The target was a bacterial carbon monoxide dehydrogenase, possibly a single domain of it, with this sequence: MKIEGAHDIPAPRQKVWEAFLDPERLRQAIPGCEKLEALGNDEFRAVMKIGVAAIKGTFEGKVRLADQKAPDSYRLAVEGSGGPGFVRGDTMITLSDIEGGGTRVAYNADVQVGGLIAGVGQRMLGGVSKMMADQFFGRMSQLLQGQG

The starting design was a 93-residue minibinder: MAEKIKKFMKELYEYMAKTMKKLAEENGAEEELKKFLERLSSSKELYDELYDYIMKTKSGKERENELFSLMFIYIFHQAELLGKFKEVIKEKQ

Backbone model:
Amino acid sequence: MKIEGAHDIPAPRQKVWEAFLDPERLRQAIPGCEKLEALGNDEFRAVMKIGVAAIKGTFEGKVRLADQKAPDSYRLAVEGSGGPGFVRGDTMITLSDIEGGGTRVAYNADVQVGGLIAGVGQRMLGGVSKMMADQFFGRMSQLLQGQG
Amino acid sequence: MAEKIKKFMKELYEYMAKTMKKLAEENGAEEELKKFLERLSSSKELYDELYDYIMKTKSGKERENELFSLMFIYIFHQAELLGKFKEVIKEKQ
Repeated sequence: MKIEGAHDIPAPRQKVWEAFLDPERLRQAIPGCEKLEALGNDEFRAVMKIGVAAIKGTFEGKVRLADQKAPDSYRLAVEGSGGPGFVRGDTMITLSDIEGGGTRVAYNADVQVGGLIAGVGQRMLGGVSKMMADQFFGRMSQLLQGQG
Repeated sequence: MAEKIKKFMKELYEYMAKTMKKLAEENGAEEELKKFLERLSSSKELYDELYDYIMKTKSGKERENELFSLMFIYIFHQAELLGKFKEVIKEKQ
């Protein structure tokens, strides 16, 4: 399934670029991300602990940054598996200046979902993906504003 | 964001019920459907109670993370229930 969007962050493009490539800021911005462990070659192992009370699940993944053209664009490859399925995503991320200041971060992702979770349907899974993206960019924006 | 997650879980519940009803009609499994609709409803009630617990007892980033966890676990459980229903239909054939 294809997912796209854009978010405006009130910070200079160079600062937004640096934040988006900073592993600790990435860890803090990804909902539920407990660990983002460097594996070398711009690869990271992500650990997402998913649990409420006695109900638990595990989701582990790999994140790779590729084709960096600082401070303009990069690709983000994500693989994850756990419980009843898997996900794979390849995202192009592009930064541009906004009239009057700030940075627009646009993303265009191709997401593949397999296993039992594919039965939930692309419309419902697209909604989840949008909520995750909105939260991620909101947290990144807050982290950047907290440095001002 | 909390309201979006609650709305999503309601919409997913409604989608799963509709999907199972369609599968039952297409495969003559209306008797088997009754039990699975009860399971969907009971699951929804449990997750609504967990949602309310999180809203009452947590705040800030911790609450947000737990609400996302609840949403993902609910998705996994619904996918599992649908998978089990499909197995029942397959065995009937």

The site was largely nonpolar. On the target, a helical surface carrying Val120, Met124, Val128, Met131 and Met132 adjoined a stretch of strand and loop from Met48 to Ile55, while Gln135 and Arg139 supplied a polar margin. The binder laid its first helix against the helical surface, brought its second to target Val52, and ran its third across the whole site. Every structure and every change in binding described here was computed, and none was checked by experiment. Each step was made on the best design so far, called the incumbent.

The first step, Lys4Tyr, was expected to weaken the complex. Lys4, in the binder's first helix, had only grazed target Met131 and Asp134. The tyrosine rested on that methionine and hydrogen-bonded to the target backbone at Gly127 and Val128. However, the third helix lost contacts with target Gln135 and Arg139, which may have outweighed the local gain. The starting design remained the incumbent.

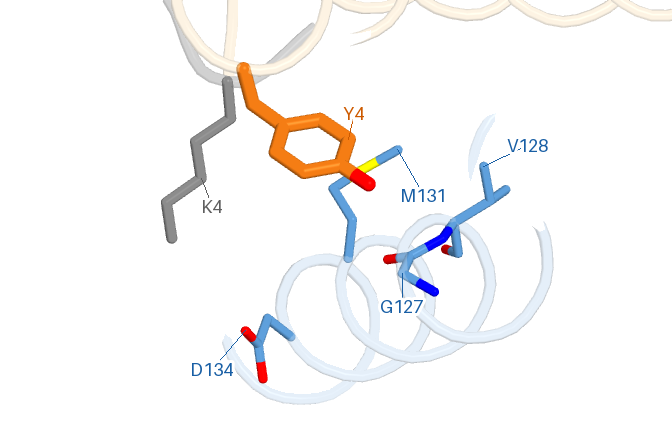
Lys4Tyr beside target Gly127, Val128, Met131 and Asp134, with the old side chain gray, the new one orange and target residues blue. Throughout, dashed lines are the polar contacts of just the one model drawn; the text goes by what most predictions agree on, which may be fewer bonds.

By the model's reckoning, the Glu64Leu variant bound about as well as the incumbent. The third-helix glutamate had formed a hydrogen bond with target Gln135 and a salt bridge with target Arg139, whereas leucine scarcely reached either. Those bonds apparently added little, as often happens when water competes for polar groups. The mutation was not kept.

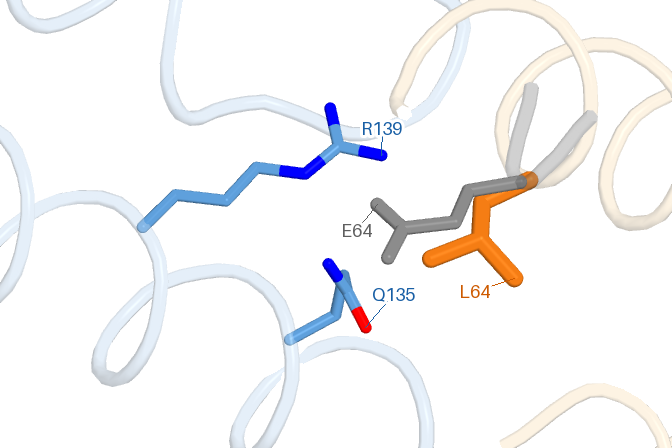
Glu64Leu with target Gln135 and Arg139.

Ile75Phe was flagged for a predicted loss of affinity. This third-helix isoleucine had brushed target Val120 and Val128, and the ring pressed against both, as well as target Ile117 and Leu125. Other contacts came and went, with binder Lys61 losing its hold on target Gln28 and Arg139. The added bulk may have disturbed the seating of the helix, and isoleucine stayed.

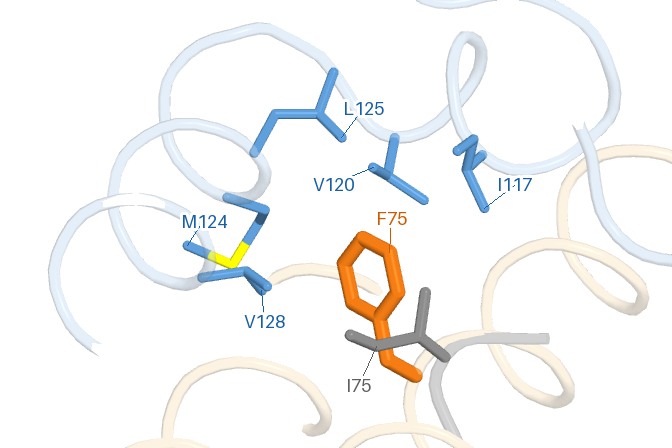
Ile75Phe among target Ile117, Val120, Leu125 and Val128.

Judged against the incumbent, Ile73Ser conferred improved binding in the model. Isoleucine, also in the third helix, had lain against target Ile50, Gly51 and Ile55, which serine only skimmed. Meanwhile, binder Glu66 gained a salt bridge to target Lys49, and binder Phe76 reached target Phe59. A smaller side chain plausibly let the helix settle better against the strand. This variant became the incumbent.

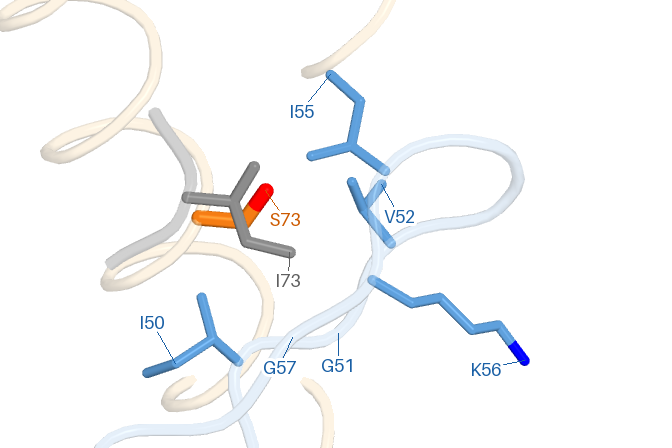
Ile73Ser facing target Ile50, Gly51, Val52 and Ile55.

What Phe72Tyr did to predicted binding was improve it. The phenylalanine, next door in the third helix, had sat against target Ile50 and Met132. Tyrosine preserved both contacts, added target Met48 and hydrogen-bonded to the backbone of target Pro31. Its hydroxyl thus appeared to find a polar partner at the edge of a nonpolar pocket. The mutation was carried forward with Ile73Ser.

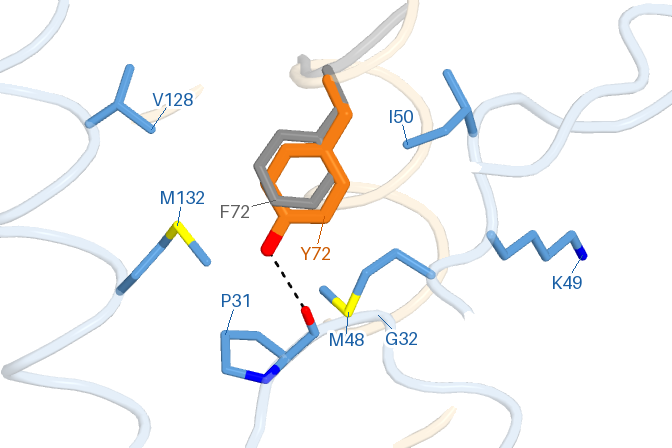
Phe72Tyr with target Pro31, Met48, Ile50 and Met132.

Lys4Ile was expected to weaken the complex severely. Where lysine had hardly met target Met131, isoleucine engaged both it and target Val128, and the binder shifted its pose. The first helix made new contacts, but binder Phe8 left target Met131 and binder Leu12 left target Met124. As with tyrosine, more contact at position 4 seemed to come at the expense of the existing fit. Lysine was retained.

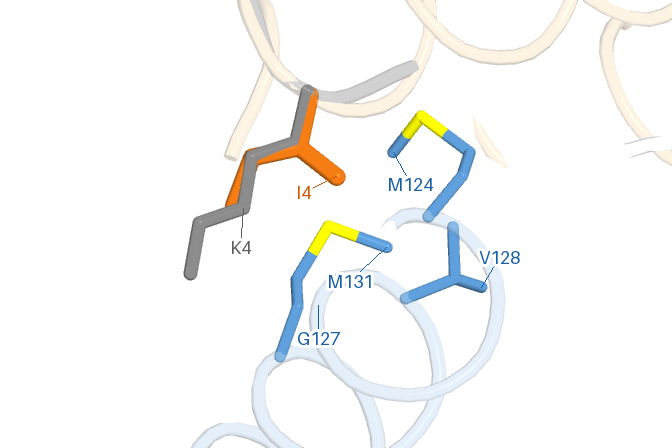
Lys4Ile near target Met124, Val128 and Met131, with the old binder laid onto the new pose.

The model reckoned Tyr47His + Ile75Val a stronger binder than the incumbent. In the second helix, histidine kept the tyrosine's contact with target Ile55, which binder Leu46 now also reached. In the third, valine only lightly touched target Val120 and Val128, where isoleucine had by then been making full contact. Two smaller side chains may have eased the fit, but neither was tested alone, so neither could be credited. Both entered the incumbent.

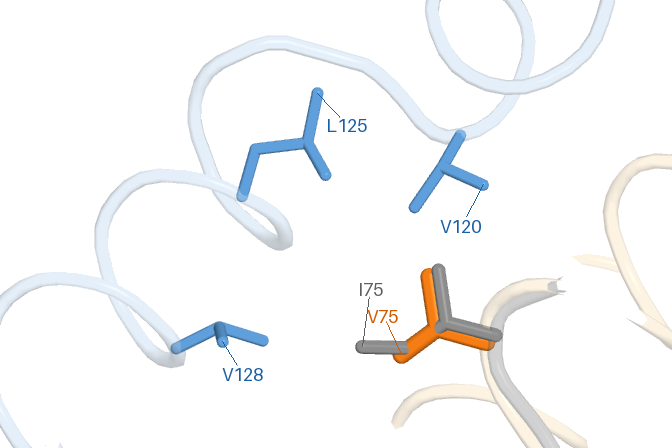
Ile75Val, one mutation of the pair, beside target Val120, Leu125 and Val128.

Phe8Glu drew a flag for lower computed affinity. The first-helix ring had spanned target Met124, Val128 and Met131. Glutamate kept only the first of these and formed a salt bridge with target Arg123, as did binder Glu11. The new charge pairs apparently could not repay the loss of buried nonpolar surface, and the variant was set aside.

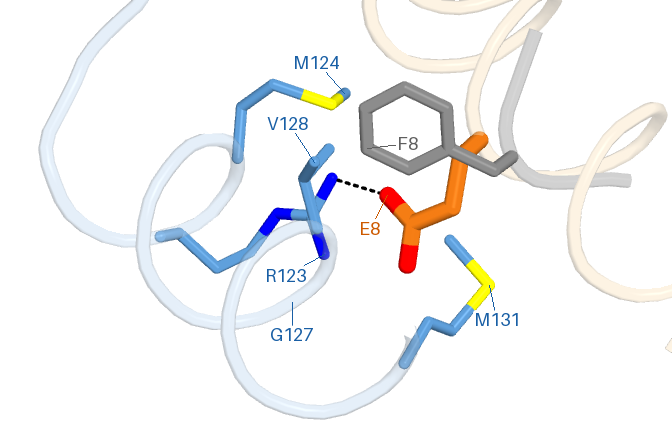
Phe8Glu with target Arg123, Met124, Val128 and Met131.

Set against the incumbent, Tyr72Leu conferred greatly diminished binding in the prediction. Leucine still met target Ile50, but gave up target Met48 and Met132 along with the hydrogen bond to target Pro31. Nonpolar character alone seemed insufficient in a pocket that suited the reach and flat face of a ring. The incumbent stood.

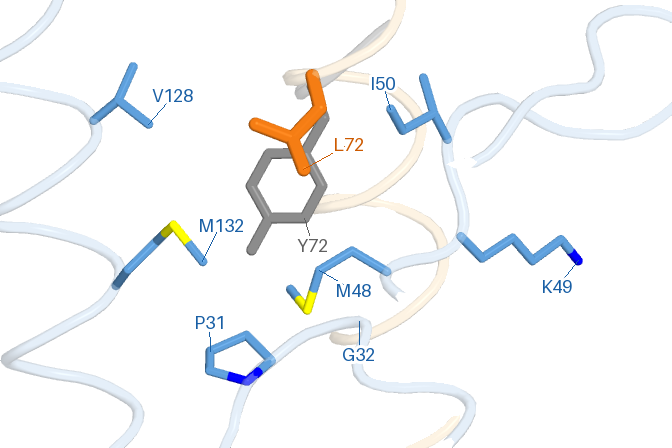
Tyr72Leu among target Pro31, Met48, Ile50 and Met132.

The effect of Glu66Ala + Tyr72Phe on modelled binding was to reduce it. Alanine, in the third helix, lost most of the glutamate's contact with target Val52. Phenylalanine held target Ile50 and Met132 but lost target Met48 and the bond to target Pro31. This step alone could not divide the cost between the mutations, and neither was kept.

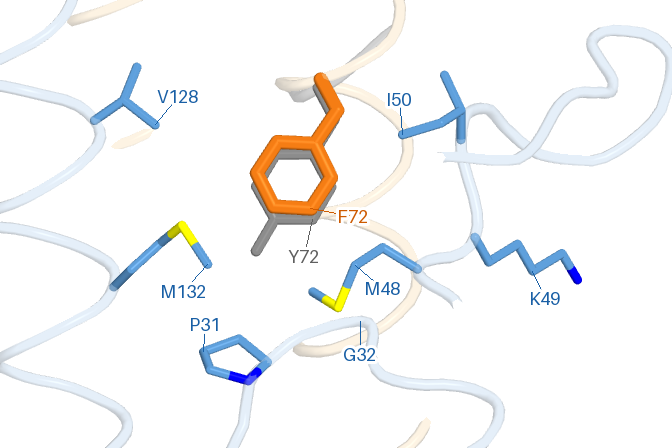
Tyr72Phe, as made together with Glu66Ala, beside target Pro31, Met48, Ile50 and Met132.

Tyr72Phe, made alone, was also expected to weaken the complex. Again the ring stayed on target Ile50 and Met132, while the links to target Pro31 and Met48 disappeared. Removing the hydroxyl was therefore enough to produce a predicted loss with binder Glu66 intact, which supported the earlier reading of this pocket. Tyrosine stayed.

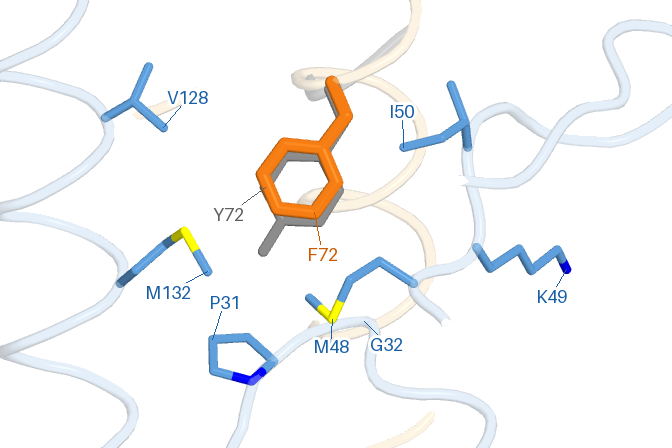
Tyr72Phe alone, beside target Pro31, Met48, Ile50 and Met132.

By the model's estimate, Ser73Gly was about as good a binder as the incumbent. Serine had been resting on target Ile50, whereas glycine made only glancing contact there and at target Gly51. Binder Glu66 paired with target Lys49. Since serine had outperformed isoleucine and glycine roughly matched serine, small size seemed to matter more than the hydroxyl. Serine was retained.

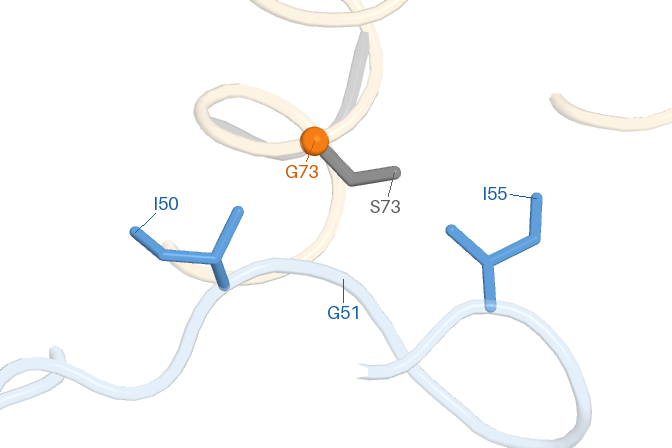
Ser73Gly opposite target Ile50, Gly51 and Ile55.

Lys21Arg was flagged as making little difference to predicted affinity. Neither side chain at this first-helix position made lasting contact with the target, and the exchange preserved the positive charge, so the interface had little reason to respond. The incumbent was unchanged.

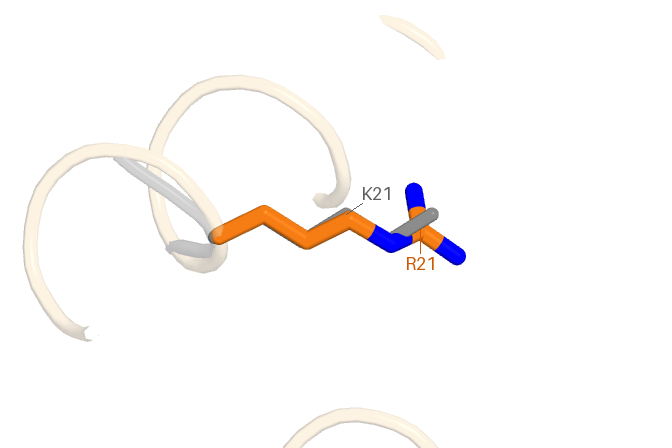
Lys21Arg, with no target residue close enough to be drawn.

Compared with the incumbent, Glu11Asp conferred no appreciable change in computed binding. Both acids sat on the first helix, just within reach of target Met124, so shortening the side chain presumably removed little of value. A salt bridge appeared between binder Glu66 and target Lys49 without evident benefit. The mutation was not adopted.

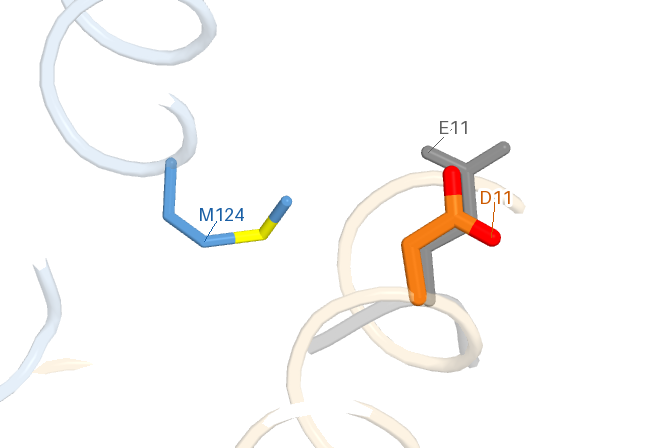
Glu11Asp near target Met124.

What Tyr72Asp did to predicted binding was reduce it sharply. The variant could not be placed reliably on the target, so its contacts offered no explanation. On chemical grounds, a short, charged side chain would be unlikely to fill the space among target Met48, Ile50 and Met132, and a carboxylate could not donate the tyrosine's hydrogen bond. The variant was discarded.

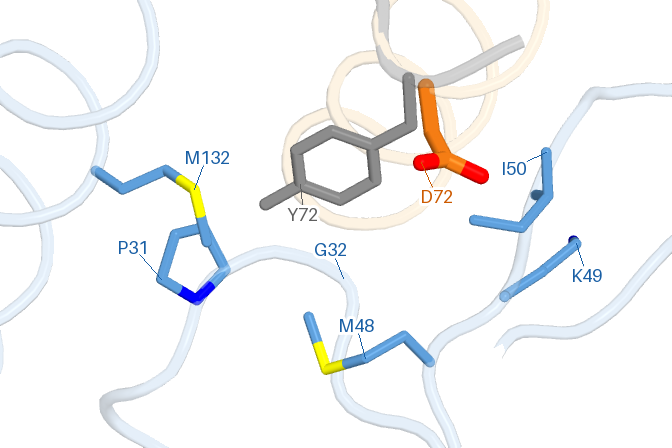
Tyr72Asp laid onto the earlier design's pose, with target Pro31, Met48, Ile50 and Met132.

Leu46Phe + Glu66Val was expected to loosen the complex. Each position kept its target partner, Ile55 for the phenylalanine and Val52 for the valine. However, binder His47 and Leu50 both lost target Ile55, and binder Ser69 no longer nestled against target Lys49. The ring may have displaced its second-helix neighbors, or valine may have suited the third helix poorly, but the two effects could not be separated. The pair was dropped.

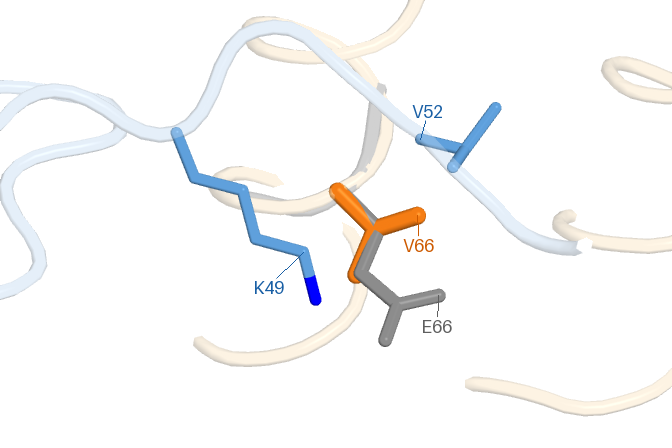
Glu66Val, one mutation of the pair, with target Lys49 and Val52.

In the model's judgment, Leu50Arg bound about as well as the incumbent. The second-helix leucine had leaned on target Ile55, while arginine merely brushed target Val52. That nonpolar contact appeared dispensable, perhaps because binder Leu46 and His47 still covered the same residue. Leucine was kept.

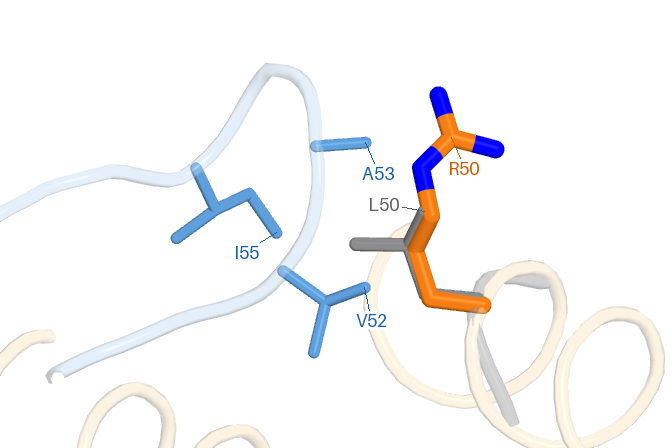
Leu50Arg near target Val52, Ala53 and Ile55.

The best design overall carried Tyr47His + Phe72Tyr + Ile73Ser + Ile75Val. It was predicted to bind far better than the starting design, and its interface was modelled with confidence. Its sequence was: MAEKIKKFMKELYEYMAKTMKKLAEENGAEEELKKFLERLSSSKELHDELYDYIMKTKSGKERENELFSLMYSYVFHQAELLGKFKEVIKEKQ

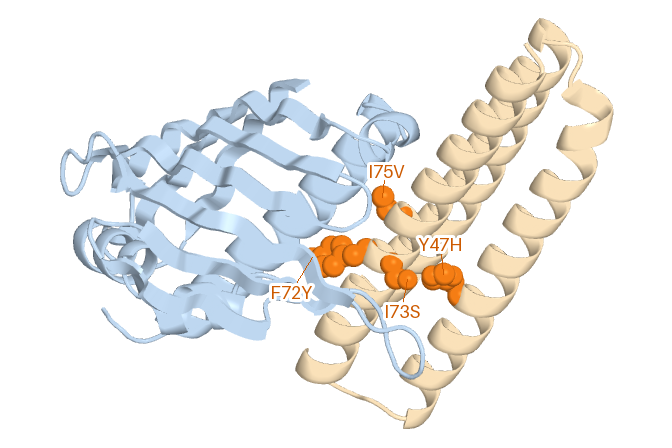
The whole final complex, with the target pale blue, the binder pale orange and the side chains that differ from the start as orange spheres.

Taken together, the predictions favored an interface carried by the binder's third helix, with tyrosine at position 72 setting its ring among target Met48, Ile50 and Met132 and its hydroxyl on the backbone of target Pro31. Phenylalanine there was worse, and leucine and aspartate far worse. On the first helix, they preferred phenylalanine to an acid at position 8, over target Met124, Val128 and Met131. Binder Phe68, Met71 and Phe76 supplied further nonpolar contact, and binder Lys61, Asn65 and Ser69 bonded to the target backbone, although none of these was tested by mutation.

Around those anchors, the predictions favored modest side chains: serine or glycine at binder position 73, and valine at 75 in company with histidine at 47. Positions 11, 21, 50 and 64 tolerated the replacements tried. The changes to avoid were a ring at 75, tyrosine or isoleucine in place of Lys4, the combination Leu46Phe + Glu66Val, and above all the loss of the aromatic ring at 72.